# A nanobody against a ribonuclease P protein

Our target is the ribonuclease P protein component from Microbacteriaceae.

Target sequence: MGTPHSIVYLRARDSGAPTRFGFIVAKTVGNAVTRNLVRRRLRSVGRDVLATHATGVDVVIRALPGSPEVSWATLHEEISAGIDRGVKKQ

Starting nanobody, numbered sequentially along the chain: QVQLQESGGGLVQAGGSLRLSCAASGTTIRNYVAGWYRQAPGKEREFVATISDGGTTYYADSVKGRFTISRDNAKNTVYLQMNSLKPEDTAVYYCAVHSVIDPNGDYWGQGTQVTVSS

Predicted starting complex, target first:
């Protein structure tokens, strides 16, 4: 599922299997310092989303260029909506 | 085999308008997030605008209210309408598309020059 600053890739897992997150932050996002910042923010968003989706999916979040320029709250909102849309299509 | 071709750049007076187009071939853009980015000489590439595969838009603060990103999936094309142009908008503008299906599906155009004179 695409959002303005990230793409959420979902794959269903067996019921009861723990949800897993992966993150892709390519060089087009920025220099190493910037990419590490984005990775930390995405991990934080993933931990928060786990509270509502603890089992049943594998999630890969790919950061897009521009993601360093938006707030944690914006990323969280976009990623949460992307996961919810993707889960509904499962 | 996927290619993006930007067009519509050029020289324009401050306060003027330009419309950039990004025509895709070798794929349909329906399952892509699309974006415009720009780079002025000696500066880092900067985010300008994005539009998701579902049509959700987001703009950099520096262009908000002046630029409009849109997409036409039937024409396989992404647009950037640029109004009220300023000299600081001078840059090479790049179109990019990012596949929502294939994480390796990331394609960039060669860029088109926009020059805004005072």
């Amino acid at each position: 599922m695409g959002t303005p600053h990230s793409i959420v890739y979902l794959r269903a897992r067996d019921s009861g299997a723990p949800t897993r997150f992966g993150f892709i932050v390519a060089k087009t996002v920025g220099n190493a310092v910037t990419r590490n910042l984005v990775r930390r923010r995405l991990r934080s968003v993933g931990r928060d989303v786990l509270a509502t989706h603890a089992t049943g999916v594998d999630v890969v979040i790919r950061a897009l260029p521009g993601s360093p320029e938006v707030s944690w709250a914006t990323l969280h909102e976009e990623i949460s909506a992307g996961i919810d849309r993707g889960v509904k299509k499962q | 085999q996927v290619q993006l071709q930007e067009s519509g750049g050029g020289l324009v007076q401050a306060g003027g308008s330009l419309r950039l187009s990004c025509a895709a071939s070798g794929t349909t853009i329906r399952n892509y997030v699309a974006g415009w980015y720009r780079q002025a000489p000696g500066k880092e590439r900067e985010f300008v605008a994005t539009i998701s595969d579902g049509g959700t838009t987001y703009y950099a603060d520096s262009v908000k209210g002046r630029f409009t990103i849109s997409r036409d999936n039937a024409k396989n094309t992404v647009y950037l309408q640029m109004n009220s142009l300023k000299p600081e908008d001078t840059a090479v503008y790049y179109c990019a598309v990012h596949s929502v299906i294939d994480p390796n599906g990331d394609y960039w155009g060669q860029g088109t020059q926009v020059t805004v004179s005072s």

All the structures and binding changes here were computed, and none was observed in an experiment.

## Around the target's N-terminus

We began in the nanobody's CDR2 with T50V/D53A, whose affinity was estimated to be far lower than that of the starting design. Thr50 had rested against the target's Pro4 and hydrogen-bonded to its backbone, while Asp53 only grazed the target's Gly2. Both replacements removed polar groups, but no reliable pose emerged to show which mattered.

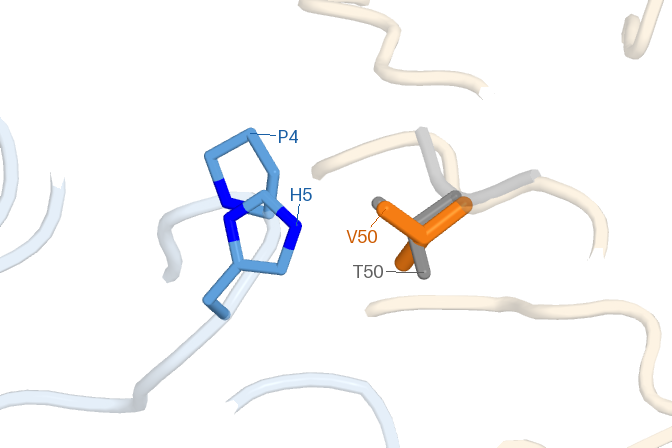
T50V near the target's Pro4 and His5, with the old side chain gray, the new one orange and target residues blue. Here and below, any dashes link polar atoms that lie close in one sampled model; the description keeps to bonds found in a majority of the models.

The next step, D53E/D106E, was predicted to bind more strongly and became the working design. Both side chains grew longer and kept their charge. Glu53 hydrogen-bonded to the target's Gly2 backbone, and Glu106, in CDR3, kept the salt bridge to Arg62 while adding packing and a hydrogen bond with Thr28. The extra reach may have outweighed some packing lost at the binder's Val33 and Thr50.

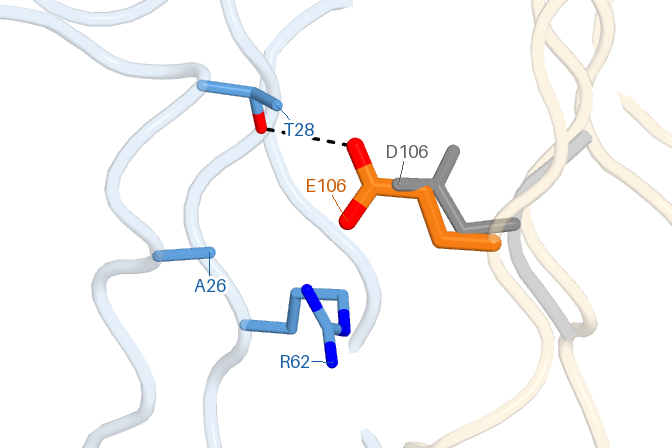
D106E beside the target's Ala26, Thr28 and Arg62.

V33L/S99F came out strongly unfavorable in the prediction. In CDR1, Leu33 touched the target's Gly2 and Leu64 as well as Ile7, valine's remaining partner. In CDR3, Phe99 kept serine's backbone hydrogen bond to Tyr9. The binder's His98 did lose the target's Pro65, perhaps through crowding, but the contacts hardly explained so large a drop.

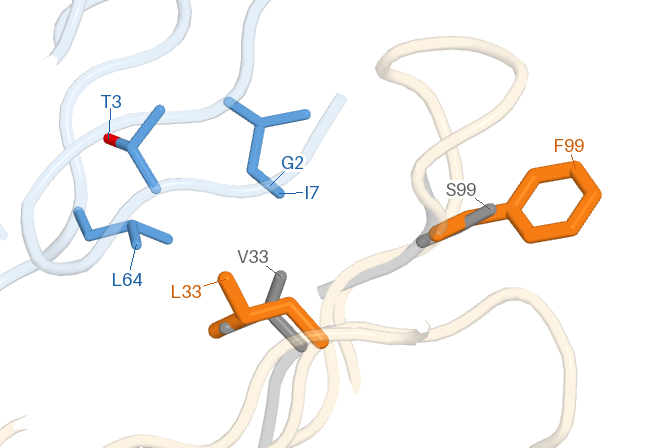
V33L/S99F with the target's Gly2, Thr3, Ile7 and Leu64.

For T50E/S52A/I101K, estimated affinity fell far below the working design's, and the complex could not be modelled with confidence. The binder's Ser52 and Ile101 had only brushed the target's Gly2 and Tyr9, respectively. Swapping Thr50's backbone-bonding hydroxyl for a charge beside the target's Pro4 may have been costly, though it was not tested alone.

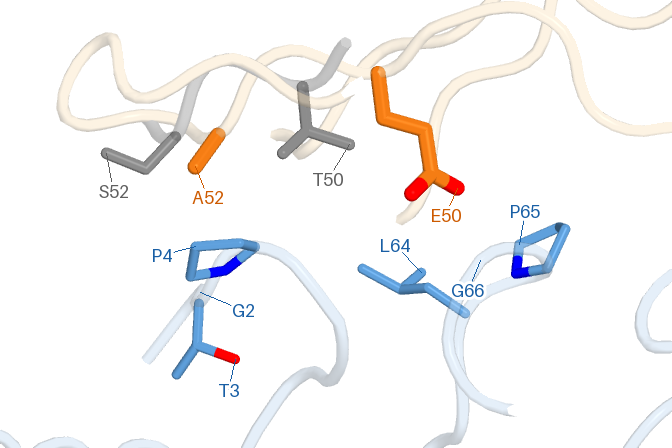
T50E/S52A near the target's Gly2 to Pro4 and Leu64 to Gly66.

## CDR3 and the surface around the target's Arg62

Over in CDR3, H98T/D102F was expected to bind on par with the working design, which stayed in place. His98 had lain against the target's Ile7, Leu64 and Pro65; threonine kept the first two and traded Pro65 for Arg62, apparently an even exchange. Phe102, like the aspartate before it, scarcely reached the target's Tyr9.

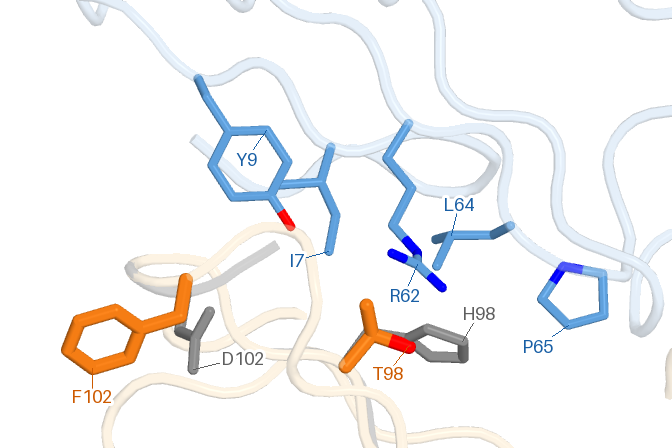
H98T/D102F with the target's Ile7, Tyr9, Arg62, Leu64 and Pro65.

The computed effect of E53M/D102L/N104E was very unfavorable, with no dependable pose. The binder's Asp102 and Asn104 had been at the fringes of the target's Tyr9 and Arg62. Glu53, however, had bonded to the Gly2 backbone, and methionine is a poor hydrogen-bond partner, which makes that replacement a plausible suspect.

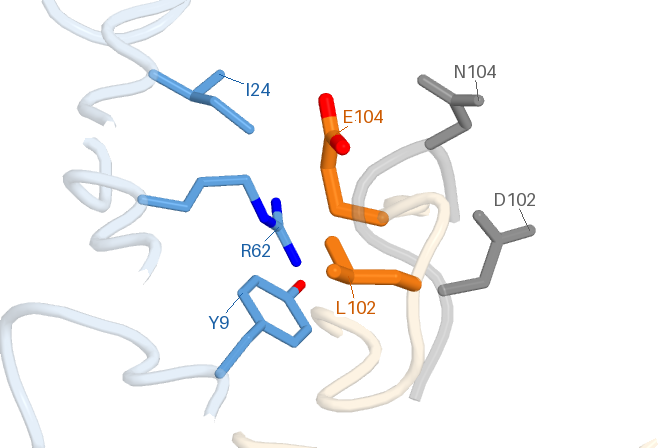
D102L/N104E near the target's Tyr9, Ile24 and Arg62.

With S52T/E106S, estimated affinity rose, and we had a new working design. Threonine's extra methyl group accompanied packing on the target's Gly2, Thr3 and Pro4, and the binder's Val33 and Thr50 recovered their lost contacts. Notice that Ser106 gave up both Thr28 and the salt bridge, making just a hydrogen bond to Arg62. Closer N-terminal packing may have more than compensated.

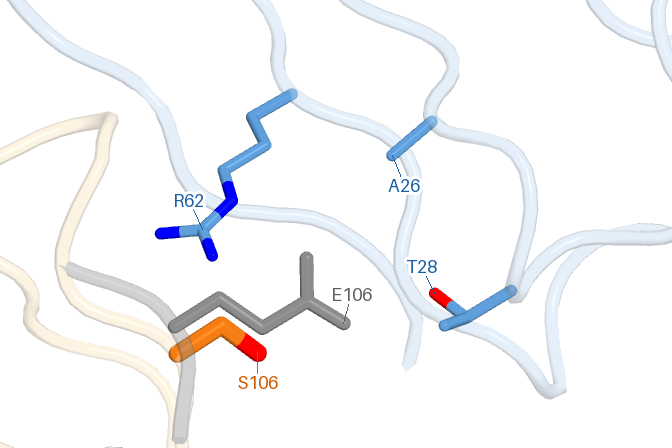
E106S beside the target's Ala26, Thr28 and Arg62.

## The aromatic contacts on either side

Y58L/I101M was predicted to bind far more weakly than the working design and gave no trustworthy pose. In CDR2, Tyr58 had spanned the target's Pro4, His5 and Val70, whereas Ile101 had minimal contact with Tyr9. Leucine is hydrophobic too, but probably could not cover that patch as a flat ring did.

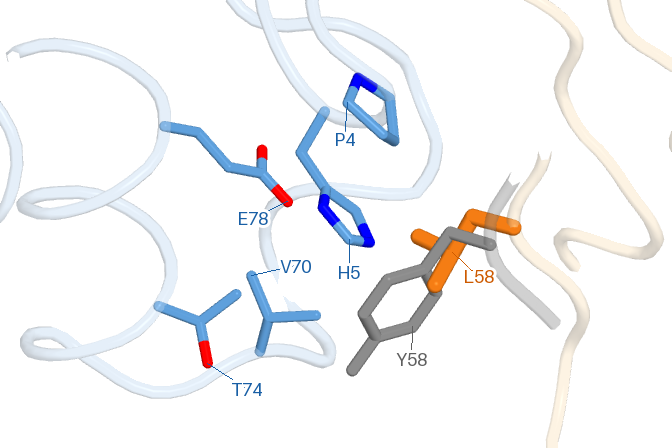
Y58L with the target's Pro4, His5, Val70, Thr74 and Glu78.

T50I/I101T/P103Y was also computed to be highly unfavorable. Tyr103 kept proline's backbone bond to the target's Arg62 and extended its packing from Tyr9 to Ile24 and Val60, while Thr101 stayed peripheral. But Ile50 lost threonine's hold on Pro4, and the framework's Arg45 and Phe47 lost hydrogen bonds to the target's Thr28 and Glu69. That suggests a shift across the interface.

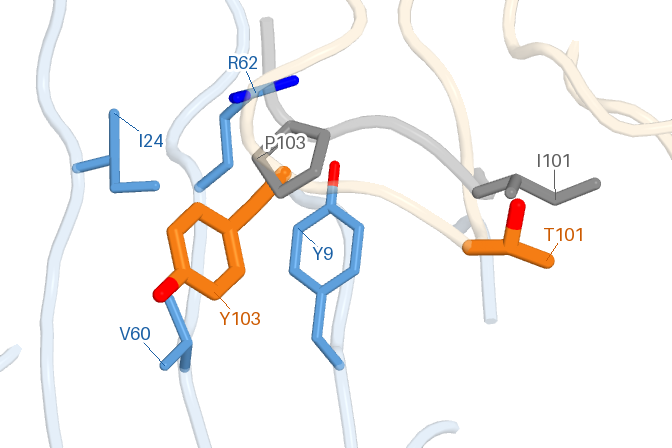
I101T/P103Y with the target's Tyr9, Ile24, Val60 and Arg62.

The affinity estimate for V100F/G105R was far below the working design's. Val100 had sat against the target's Ile7, and Gly105 at the edge of Arg62. Phenylalanine may have been too bulky, or arginine repelled by its like-charged neighbor; without a credible pose, we could not tell.

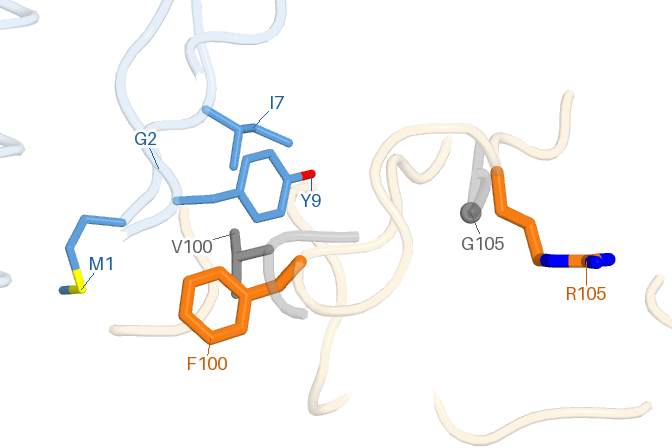
V100F/G105R near the target's Met1, Gly2, Ile7 and Tyr9.

Y58N/D102E was expected to bind more weakly. Asn58 still met the target's Pro4 and His5 but no longer reached Val70, although the binder's Phe47 picked up His5. Glu102 stayed as marginal to Tyr9 and Arg62 as aspartate had been. Again, the missing ring seemed the likelier cause.

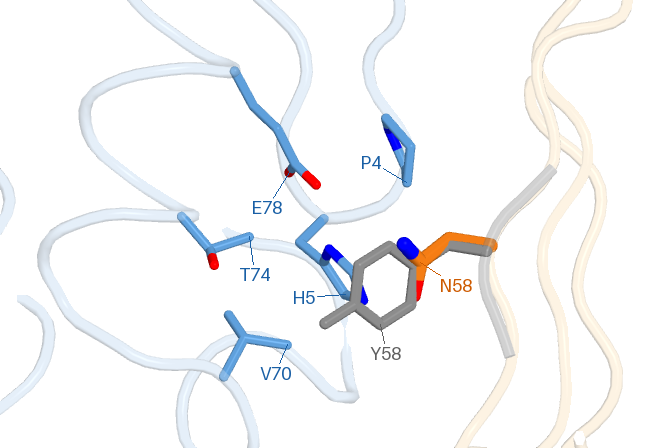
Y58N with the target's Pro4, His5, Val70, Thr74 and Glu78.

## The patches at the target's Ile24 and Pro4

The prediction for H98V/P103I was unfavorable. Ile103 added the target's Ile24 and Val60 to proline's contacts, and Val98 kept Leu64 while exchanging Pro65 for Ile7. Meanwhile, the binder's Ser106 lost its hydrogen bond to Arg62, a loss the added hydrophobic contact perhaps could not repay.

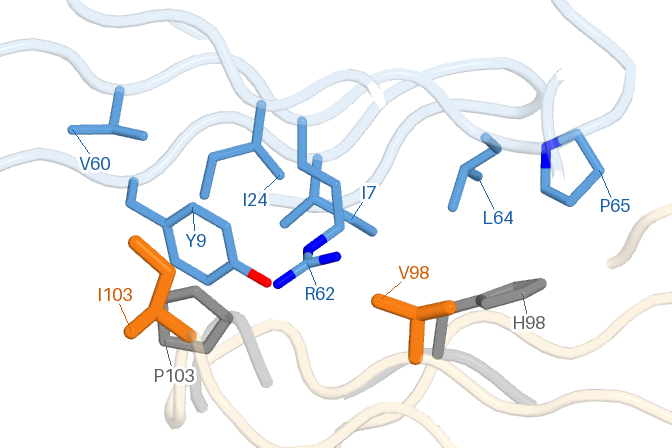
H98V/P103I with the target's Ile7, Tyr9, Ile24, Val60, Arg62, Leu64 and Pro65.

For E53M/P103F, estimated affinity was much lower than the working design's. Phe103 also reached the target's Ile24 and Val60, and the binder's Asp102 gained backbone bonds to Tyr9 and Arg62. In CDR2, though, Met53 made no lasting contact, and Thr52 slipped off the target's Gly2. Releasing the N-terminus may have outweighed those gains.

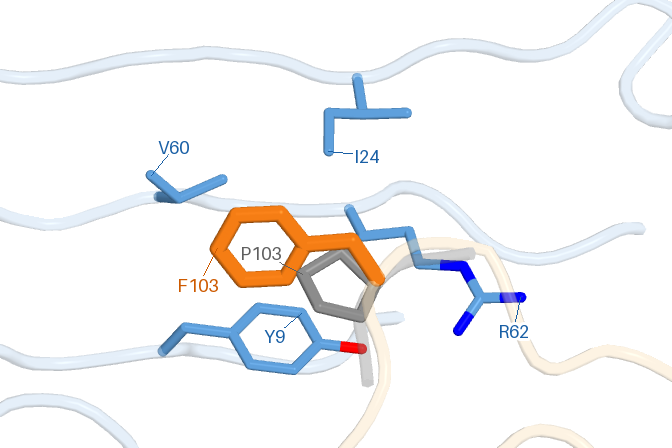
P103F with the target's Tyr9, Ile24, Val60 and Arg62.

T50G/T52L was modelled as binding more weakly. Gly50 had no side chain to offer the target's Pro4, and Leu52 kept only Gly2 and Thr3. The binder's Tyr58 gained a hydrogen bond to the Pro4 backbone, but Val33 and Phe47 shed contacts, consistent with a looser fit.

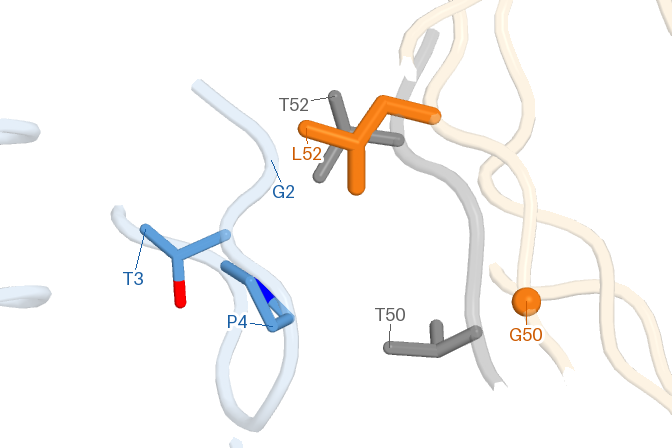
T50G/T52L beside the target's Gly2, Thr3 and Pro4.

P103R/G105S was favorable in the prediction and became the working design. Arg103 laid its long side chain along the target's Tyr9, Ile24 and Val60, and Ser105 made a backbone hydrogen bond to Arg62, which glycine had only skimmed. Tyrosine, isoleucine and phenylalanine had reached the same patch in losing variants, so the new bond may have mattered more, though neither replacement was isolated.

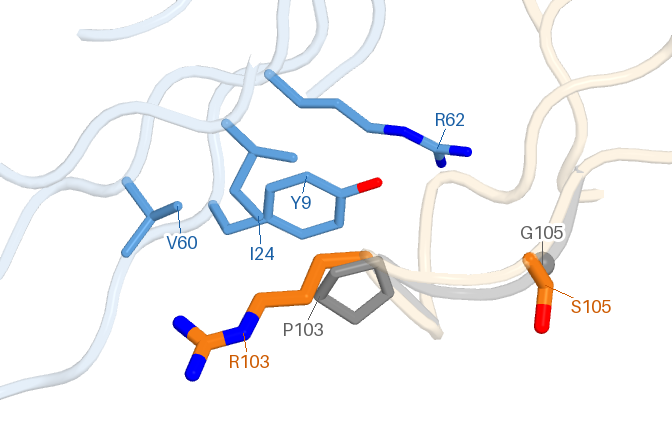
P103R/G105S with the target's Tyr9, Ile24, Val60 and Arg62.

## The framework contacts and the rim of CDR3

T50P/E53D/R103P raised the estimated affinity and was carried forward. Pro50 packed on the target's Pro4 without threonine's hydrogen bond, showing that bond to be dispensable here, and Asp53 kept the bond to Gly2. The restored Pro103 gave up Val60 but held Tyr9 and Ile24. In the framework, Trp108 left the target's Thr28, while Phe47 gained packing on Glu69 and Val70. Proline's rigidity may have helped seat the binder.

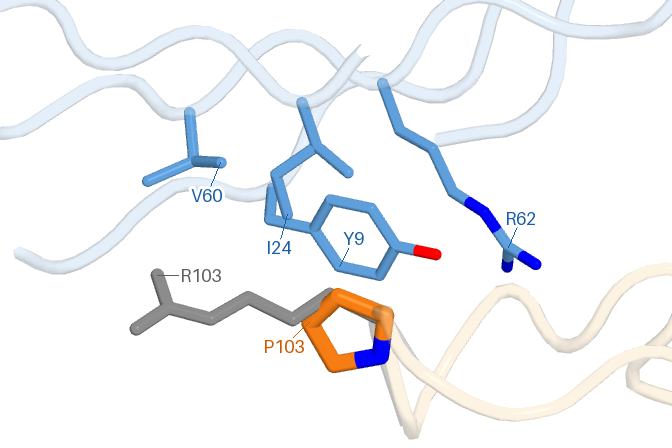
R103P with the target's Tyr9, Ile24, Val60 and Arg62.

P50V/S99A/S106R was expected to bind far more weakly than the working design. Val50 still touched the target's Pro4, but Ala99 lost a backbone bond to Arg62, and Arg106 put a positive charge beside that arginine where serine had hydrogen-bonded. Repulsion probably contributed. The binder's Phe47 and Tyr58 also lost the target's Val70 and Thr74, respectively.

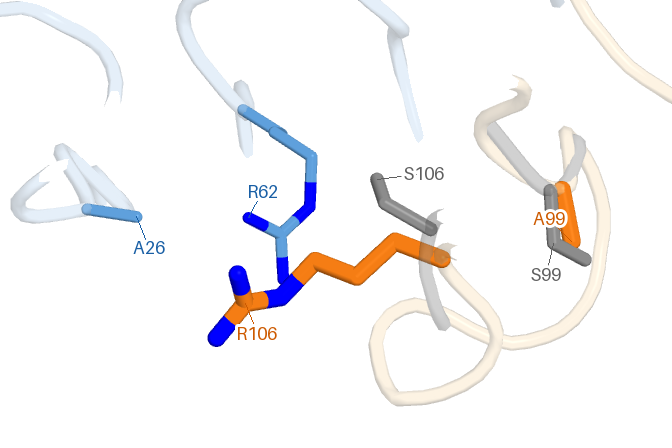
S99A/S106R near the target's Ala26 and Arg62.

## What this target wants

The best design came from the T50P/E53D/R103P step. It differed from the start by T50P/S52T/G105S/D106S, had a confidently modelled interface, and was predicted to bind far more strongly.

Final sequence: QVQLQESGGGLVQAGGSLRLSCAASGTTIRNYVAGWYRQAPGKEREFVAPITDGGTTYYADSVKGRFTISRDNAKNTVYLQMNSLKPEDTAVYYCAVHSVIDPNSSYWGQGTQVTVSS

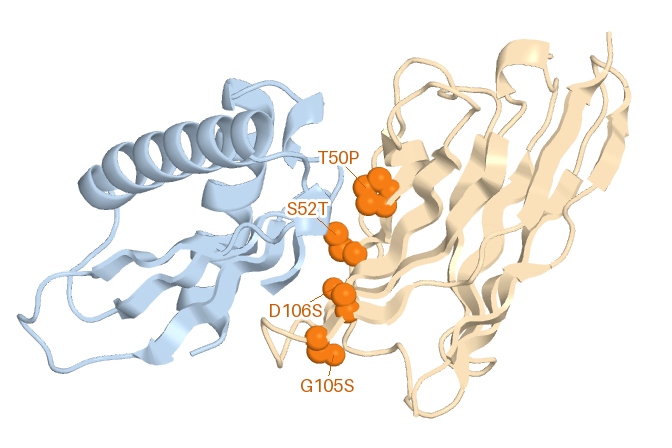
The final complex, with the target pale blue, the binder pale orange and side chains that differ from the start as orange spheres.

At the target's N-terminus, the predictions favored compact, close-fitting binder residues: proline or threonine at 50, threonine at 52, and aspartate or glutamate at 53 to bond with the Gly2 backbone. They favored Tyr58's ring across the target's Pro4, His5 and Val70, and modest valines at 33 and 100 against Ile7. The framework's Tyr37, Arg45, Phe47 and Trp108, never varied, held the target's Thr28 and the stretch from Pro65 to Val70.

Around the target's Arg62, they favored hydrogen bonds from the binder's Ser99, Pro103, Ser105 and Ser106, with no need for a salt bridge. They went against variants with arginine at 105 or 106, methionine at 53, extra bulk at 33, 99 or 100, or large hydrophobic side chains at 103. Since replacements always came in groups, these preferences remain inferences, but touching more of the target often failed to improve predicted binding when existing contacts loosened.